Side-chain changes in a minibinder against a DUF7768 domain-containing protein

The target was a DUF7768 domain-containing protein from Oscillospiraceae.

Target sequence, possibly a single domain: MYRNQEGYADPTAGNAIENVLKEQEKNKFMGKNQEILSRPKIYIISNHSGSKTENISMAIKCCQYAIAKGKIPVAPHLLYPRILNDGDPEERKLGIIFGVSLMDFCNEVWFFGNNLSSSAKTQLQEAKLRGKPIRYFEWR

Starting binder sequence: DDSLLDLLESADDDETEEELFKEIKELLKEARDYADEGNDEDAQQAILKIITISTFIIIKKARKQ

A model of the two together, with the target as the first chain:
């Protein structure tokens, strides 16, 4: 059995090998789901002024860090653009609900970045209003 | 729920991931509607499903990098 740092599966496996890997991933998924529900959830704020691809990569790295610390990351930046269109007023209202709901279920807020964007300031203000502990992390 | 679990287990490609995002969006609308009706219990259940799906997506993305 072989692995890489990103996961358990081999992306180039054939049909028979692929079936075995799918079964192993199913077993891990079921165990991980119970563990996920029992661990503290961390609302991730990852501010980066790079390209869209760089921002996504940074958000994933922030999530990897939280996982290494035994936490469950909740990262709106990885989810929001795939779910909602800000150009639609009704979807902007859903986005407010989405952000509030995610933050309400999280135990803490972790900010990763060197600078505060207006969006990050708004999210941090919301976290303070809700009494969420806030931790600050810098990228080098 | 077996159908949700099956969907989450198959979320290794872009089409399946898109289905998960669509489900989150529908659950958000349900949560809003339930909350507007004063049905806090069903609203909370919808939010819990959203958290579960969102967490799974994020962890799978973190493992693939």
């Amino acid at each position: 059995m072989y692995r890489n740092q990103e996961g358990y599966a081999d992306p180039t496996a054939g049909n028979a090998i692929e079936n075995v890997l799918k079964e192993q991933e199913k077993n891990k998924f079921m165990g991980k789901n119970q563990e996920i529900l029992s661990r503290p959830k961390i609302y991730i704020i990852s501010n980066h002024s790079g390209s869209k691809t760089e921002n996504i990569s940074m958000a994933i790295k922030c999530c990897q860090y939280a996982i290494a610390k035994g936490k469950i990351p909740v990262a709106p930046h990885l989810l929001y653009p795939r779910i909602l269109n800000d150009g639609d007023p009704e979807e902007r209202k859903l986005g407010i609900i989405f952000g509030v709901s995610l933050m309400d279920f999280c135990n803490e807020v972790w900010f990763f970045g060197n600078n505060l964007s207006s969006s990050a300031k708004t999210q941090l203000q919301e976290a303070k209003l809700r009494g969420k502990p806030i931790r600050y992390f810098e990228w080098r | 729920d077996d159908s949700l679990l099956d969907l989450l287990e198959s979320a290794d490609d872009d089409e399946t991931e898109e289905e998960l995002f669509k489900e989150i969006k529908e659950l958000l609308k349900e949560a809003r509607d339930y909350a507007d009706e004063g049905n806090d219990e069903d609203a909370q259940q919808a939010i819990l499903k959203i958290i579960t799906i969102s967490t799974f997506i994020i962890i799978k993305k973190a493992r693939k990098q």

All structures and outcomes were predicted computationally and assessed at the interface, not measured.

The first design carried Phe21→Leu/Ile58→Glu. Binder Phe21 had rested on target Leu79, Arg82 and Ile83, and binder Ile58 on target Cys63, Pro73, Val74, Ala75 and Leu79. The model suggested that the pair hindered recognition. No reliable binding position emerged, plausibly because a carboxylate is costly to bury in a nonpolar patch.

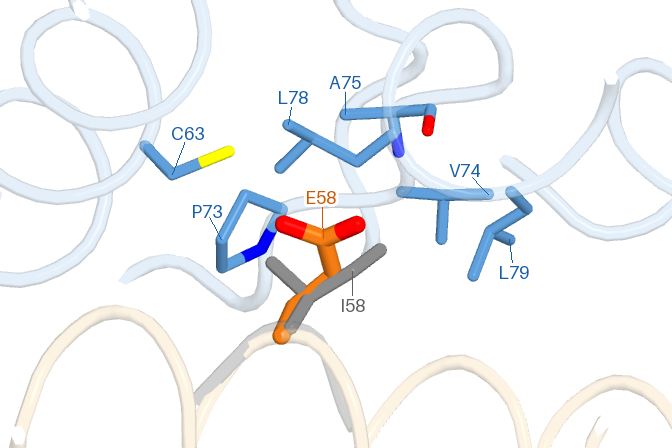
Ile58→Glu on the earlier pose, with the old side chain gray, the new one orange, and target residues including Cys63, Pro73 and Leu79 blue. The close-ups each come from a single predicted structure, whose polar contacts are dashed; the text counts only contacts that most of the models share.

Asp14→Tyr/Thr52→Trp changed a loop residue with no stable partner and a threonine that grazed target Leu37. The predicted verdict was an equivalent binder, so the starting sequence remained the baseline. Trp52 lay against target Leu37 in a shifted pose, where contacts gained elsewhere may have been offset by binder Ile51 leaving target Leu102.

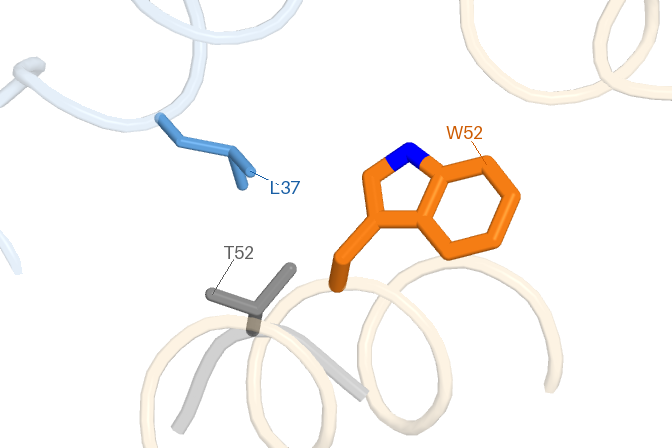
Thr52→Trp beside target Leu37.

Phe21→Val/Lys60→Arg replaced the ring lying on target Leu79, Arg82 and Ile83, along with a lysine lacking regular contacts. This mutant was expected to bind less avidly than the baseline. It could not be placed with confidence, perhaps because valine was too short to cover that surface.

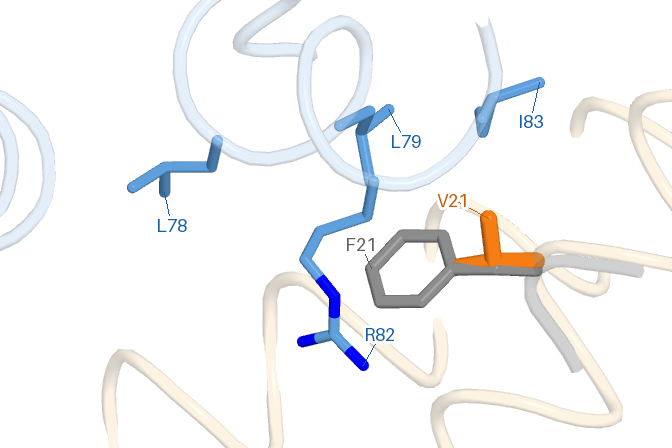
Phe21→Val on the earlier pose, near target Leu79, Arg82 and Ile83.

In Ile50→Trp/Arg63→Glu, the original isoleucine had touched target Phe98, while the arginine had no lasting partner. Predicted affinity went down. The complex was poorly defined, and a bulky indole may have crowded the interface, although the charge reversal could also have contributed.

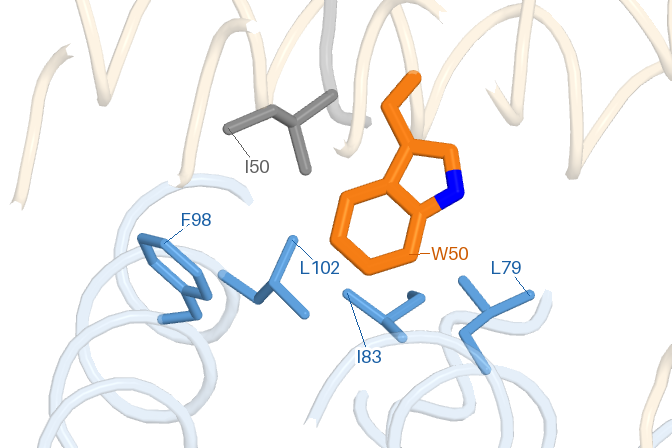
Ile50→Trp among target Leu79, Ile83, Phe98 and Leu102.

Phe21→Leu/Ser54→His altered the contact with target Leu79, Arg82 and Ile83 and a serine that only brushed target Leu79 and Phe98. The model indicated enhanced recognition, and this design became the baseline. The pose shifted, with Leu21 keeping the ring's partners. His54 reached target Val74, Ala75, Leu79 and Leu102 and hydrogen-bonded to the Ala75 backbone. Histidine probably filled spare room while satisfying a backbone polar group, though neither change was tested alone. The tolerance of Leu21 here also pointed to Glu58 as the first design's likelier problem.

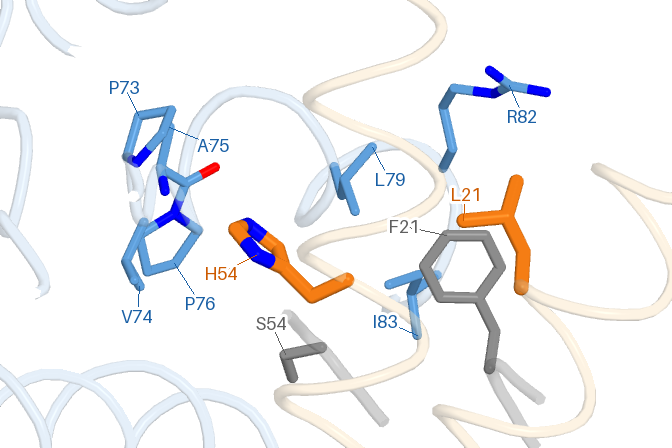
Phe21→Leu/Ser54→His with target Val74, Ala75, Leu79, Arg82 and Ile83.

Leu28→Met/Ile58→Val changed a leucine lying on target Ile97 and Phe98 and an isoleucine now touching target Cys63, Pro73, Leu78 and Leu79. The computed verdict was an impaired binder. In an altered pose, Met28 met target Leu84, Leu94 and Phe98, while Val58 lost target Leu78 and Leu79. The shorter valine may have left its pocket underfilled.

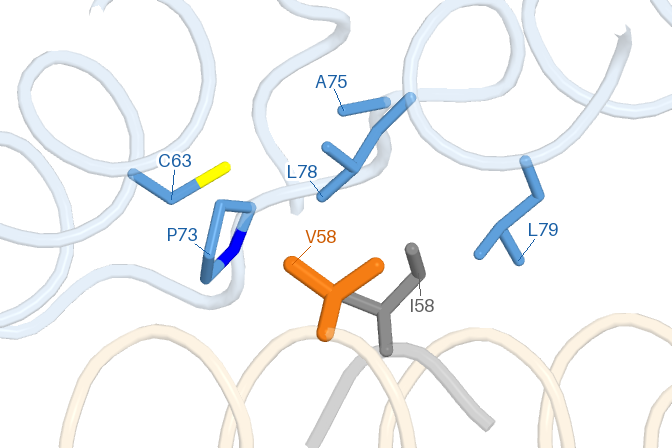
Ile58→Val near target Cys63, Pro73, Leu78 and Leu79.

Leu28→Lys/Ala62→Gly replaced the same leucine and an alanine whose backbone hydrogen-bonded to target Gln64. The mutant was predicted to bind far less avidly than the baseline. No dependable complex formed in the model. Lysine would bring charge onto a hydrophobic surface and glycine could loosen the third helix, so either might have been responsible.

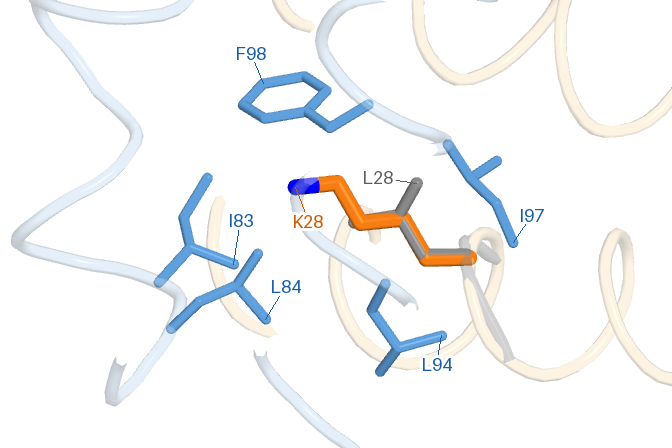
Leu28→Lys on the earlier pose, facing target Leu94, Ile97 and Phe98.

Ala11→Val/Ala62→Asp involved a first-helix alanine with no consistent contact and the alanine bonded to target Gln64. Predicted affinity fell sharply. The binder's placement was uncertain. Aspartate may have fitted poorly so close to the target, and both replacements favor helices less than alanine does.

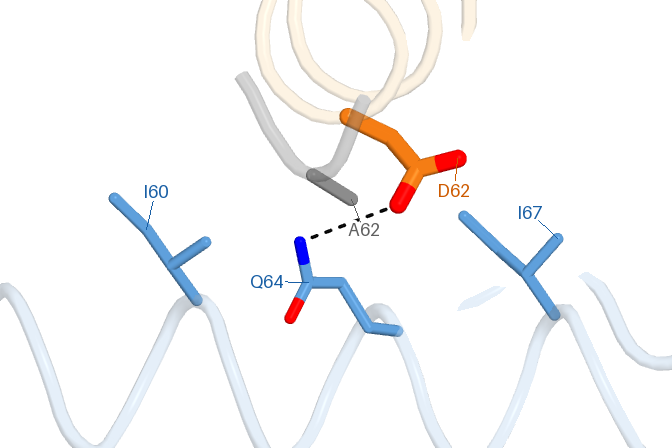
Ala62→Asp beside target Ile60, Gln64 and Ile67.

In Leu4→Ser/Glu17→Lys, the leucine had leaned on target Phe29 and Ile36, and the glutamate had formed a salt bridge with target Arg82. The model suggested that these changes greatly hindered recognition. The binder moved, and neither new residue held a contact. Lost hydrophobic packing and a positive charge facing the arginine were both plausible causes.

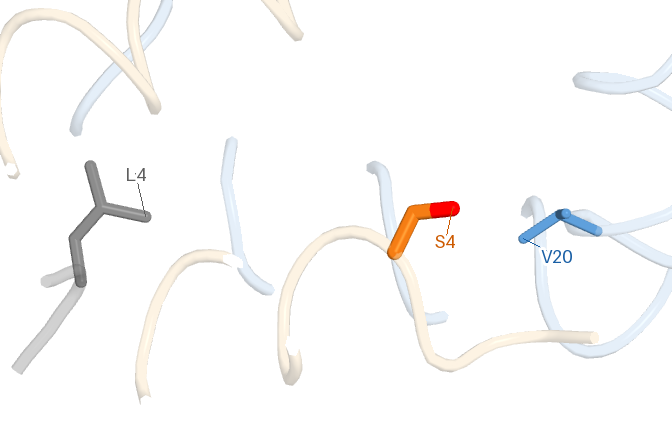
Leu4→Ser near target Val20, with the old binder superposed on the new pose.

Asp6→Glu/Ile51→Leu changed an aspartate without a steady partner and an isoleucine touching target Leu102 and Phe105. The predicted verdict was an improved binder, and both changes were carried forward. Leu51 kept those neighbors and added target Leu37, while binder Ile50 reached target Leu102 in the adjusted pose. Because Glu6 remained unengaged, leucine's different branching seemed the likelier source of the gain.

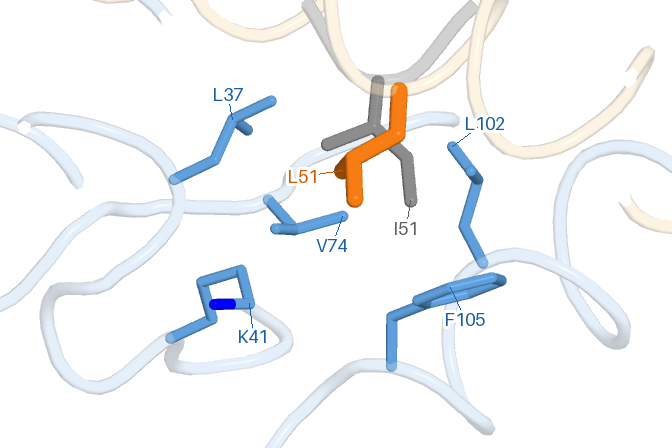
Ile51→Leu among target Leu37, Leu102 and Phe105.

Asp2→Trp/Leu5→Met replaced two residues that made no persistent contact in the baseline. The mutant was expected to bind about as avidly as before and was not retained. Trp2 touched target Glu25 and Met5 touched target Phe29, contacts that were perhaps too peripheral to matter.

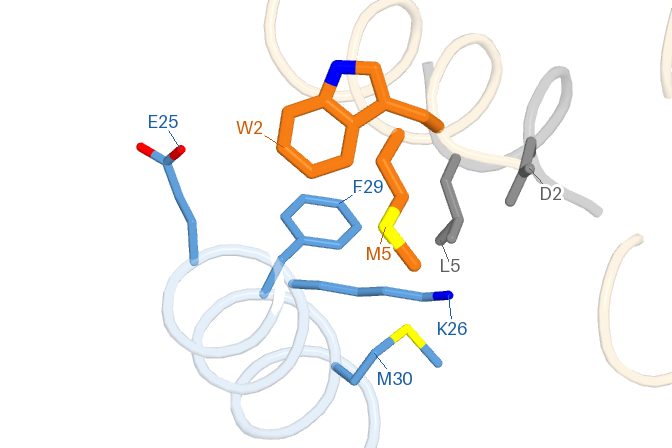
Asp2→Trp/Leu5→Met near target Glu25 and Phe29.

Glu9→Leu/Leu28→Phe altered an unengaged glutamate and the leucine now seated on target Leu94, Ile97 and Phe98. Predicted affinity dropped steeply. Leu9 found no partner, whereas Phe28 met target Tyr80, Leu94 and Phe98. Binder Lys25, Lys29 and Arg32 lost target Leu84, Leu94 and Ile97, respectively, suggesting that the ring disturbed packing along the second helix.

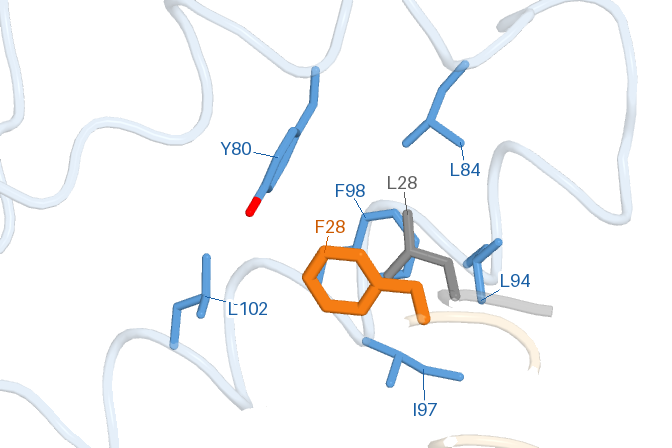
Leu28→Phe among target Tyr80, Leu94, Ile97 and Phe98.

In Glu6→Gln/Ile58→Tyr, the glutamate had no regular partner, while the isoleucine sat among target Cys63, Pro73, Leu78 and Leu79. The model indicated much poorer recognition. It gave no trustworthy pose, probably because tyrosine was too large for this pocket.

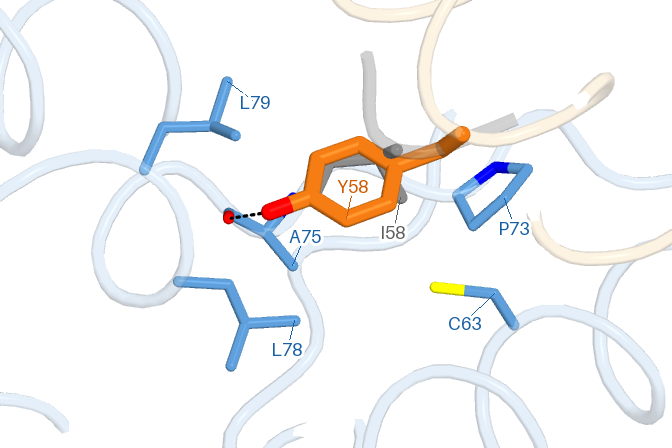
Ile58→Tyr with target Cys63, Pro73, Leu78 and Leu79.

Leu5→Tyr/Lys61→Met replaced a leucine lacking stable contacts and a lysine close to the like charge of target Arg82. The computed verdict was an improved binder, which became the baseline. Tyr5 settled on target Ile67 and Met61 on target Ile60. Binder Leu8 and Ile59 also reached target Ile36 and Ile67, respectively, and binder Gln65 hydrogen-bonded to target Ser57. Relief of repulsion and added packing may both have helped.

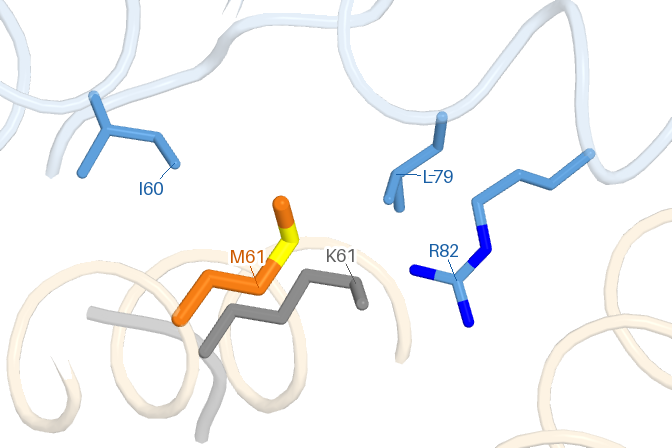
Lys61→Met near target Ile60, Leu79 and Arg82.

Arg32→Tyr/His54→Phe changed an arginine lying on target Leu94 and Ile97 and the histidine bonded to the target Ala75 backbone. This mutant was predicted to bind much less avidly than the baseline. Tyr32 kept the arginine's neighbors and added target Lys93. Phe54 gained target Phe98 but lost Val74, Leu102 and the hydrogen bond, suggesting that a ring without polar atoms was insufficient here.

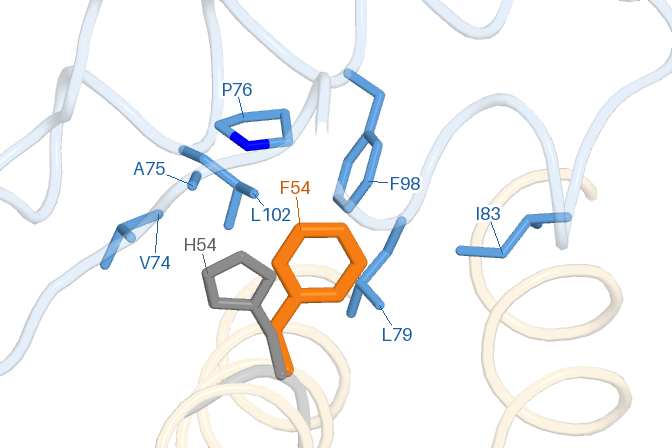
His54→Phe among target Val74, Ala75, Pro76, Leu79 and Phe98.

In Lys29→Tyr/Gln65→Asn, the lysine had touched target Leu94, and the glutamine had touched target Ile60 and hydrogen-bonded to target Ser57. Predicted affinity stayed about the same, and the baseline was kept. Tyr29 preserved the lysine's contact, while Asn65 retained only target Ile60, so the terminal hydrogen bonds probably contributed little.

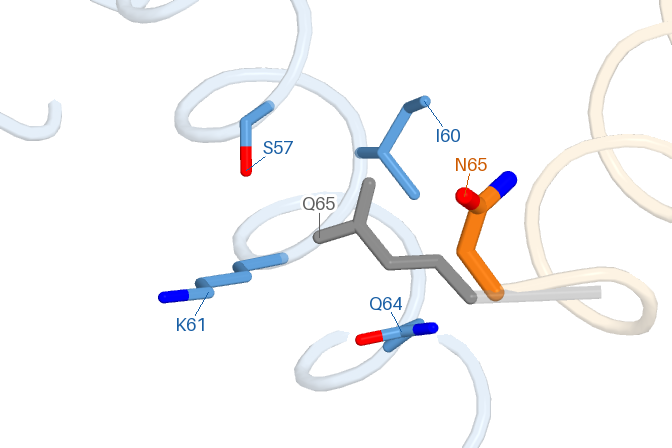
Gln65→Asn beside target Ser57 and Ile60.

Lys29→Tyr/Thr55→Ile changed that lysine again, together with a threonine resting on target Ile72. The model suggested essentially unaffected recognition, and neither change was adopted. Tyr29 added target Glu90 and Ile55 added target Lys41, but losses elsewhere, including the contact of binder Leu28 with target Ile97, may have cancelled any benefit.

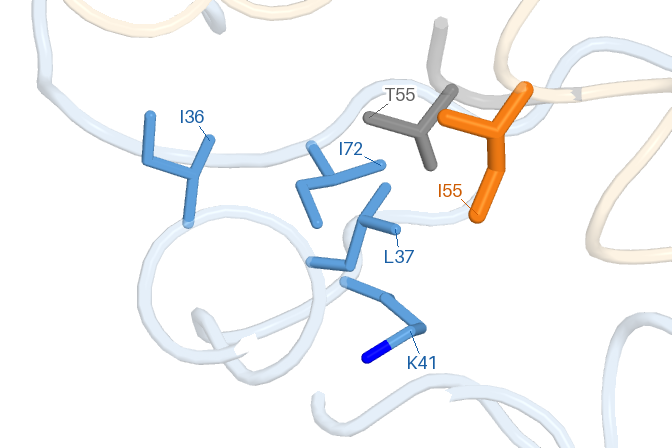
Thr55→Ile near target Lys41 and Ile72.

The best design overall carried Leu5→Tyr/Asp6→Glu/Phe21→Leu/Ile51→Leu/Ser54→His/Lys61→Met. It had a confidently modelled interface and was predicted to bind far better than the starting binder.

Final binder sequence: DDSLYELLESADDDETEEELLKEIKELLKEARDYADEGNDEDAQQAILKILTIHTFIIIKMARKQ

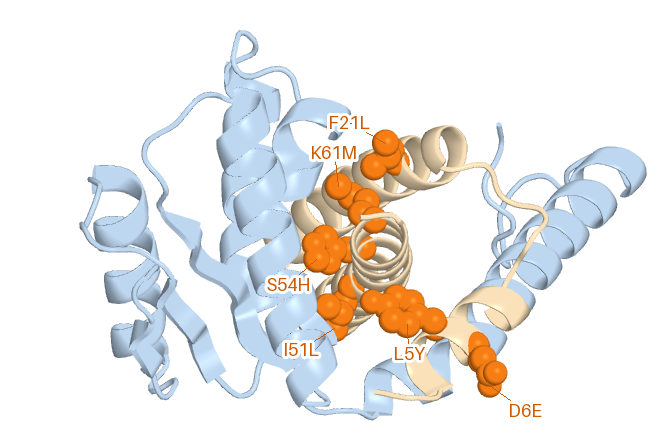
The final complex, with the target pale blue, the binder pale orange and side chains differing from the start shown as orange spheres.

Overall, the predictions favored a closely fitted hydrophobic face on the binder's second and third helices, with His54 both packing and hydrogen-bonding to the target Ala75 backbone. Medium-sized aliphatic side chains suited the surrounding sites: binder Ile58 against target Cys63, Pro73, Leu78 and Leu79; binder Leu51 against target Leu37, Leu102 and Phe105; binder Ile24, Leu28 and Ile50 around target Phe98; and binder Leu21 on target Ile83. Near target Arg82, the favored binder kept the Glu17 salt bridge and had neutral Met61 in place of lysine. Binder Leu4 and Tyr5 extended the packing to target Ile36 and Ile67, and a small helix-forming alanine suited binder position 62.

Because changes came in pairs, individual liabilities remained inferences. The predictions disfavored designs that put charge or aromatic bulk at binder positions 28 or 58, paired Met28 with Val58, placed tryptophan at 50 or valine at 21, removed Leu4 together with Glu17, exchanged His54 for phenylalanine, or put glycine or aspartate at 62. The changes tried at binder positions 2, 14, 29, 52, 55 and 65 left predicted binding about level, even where they added contacts.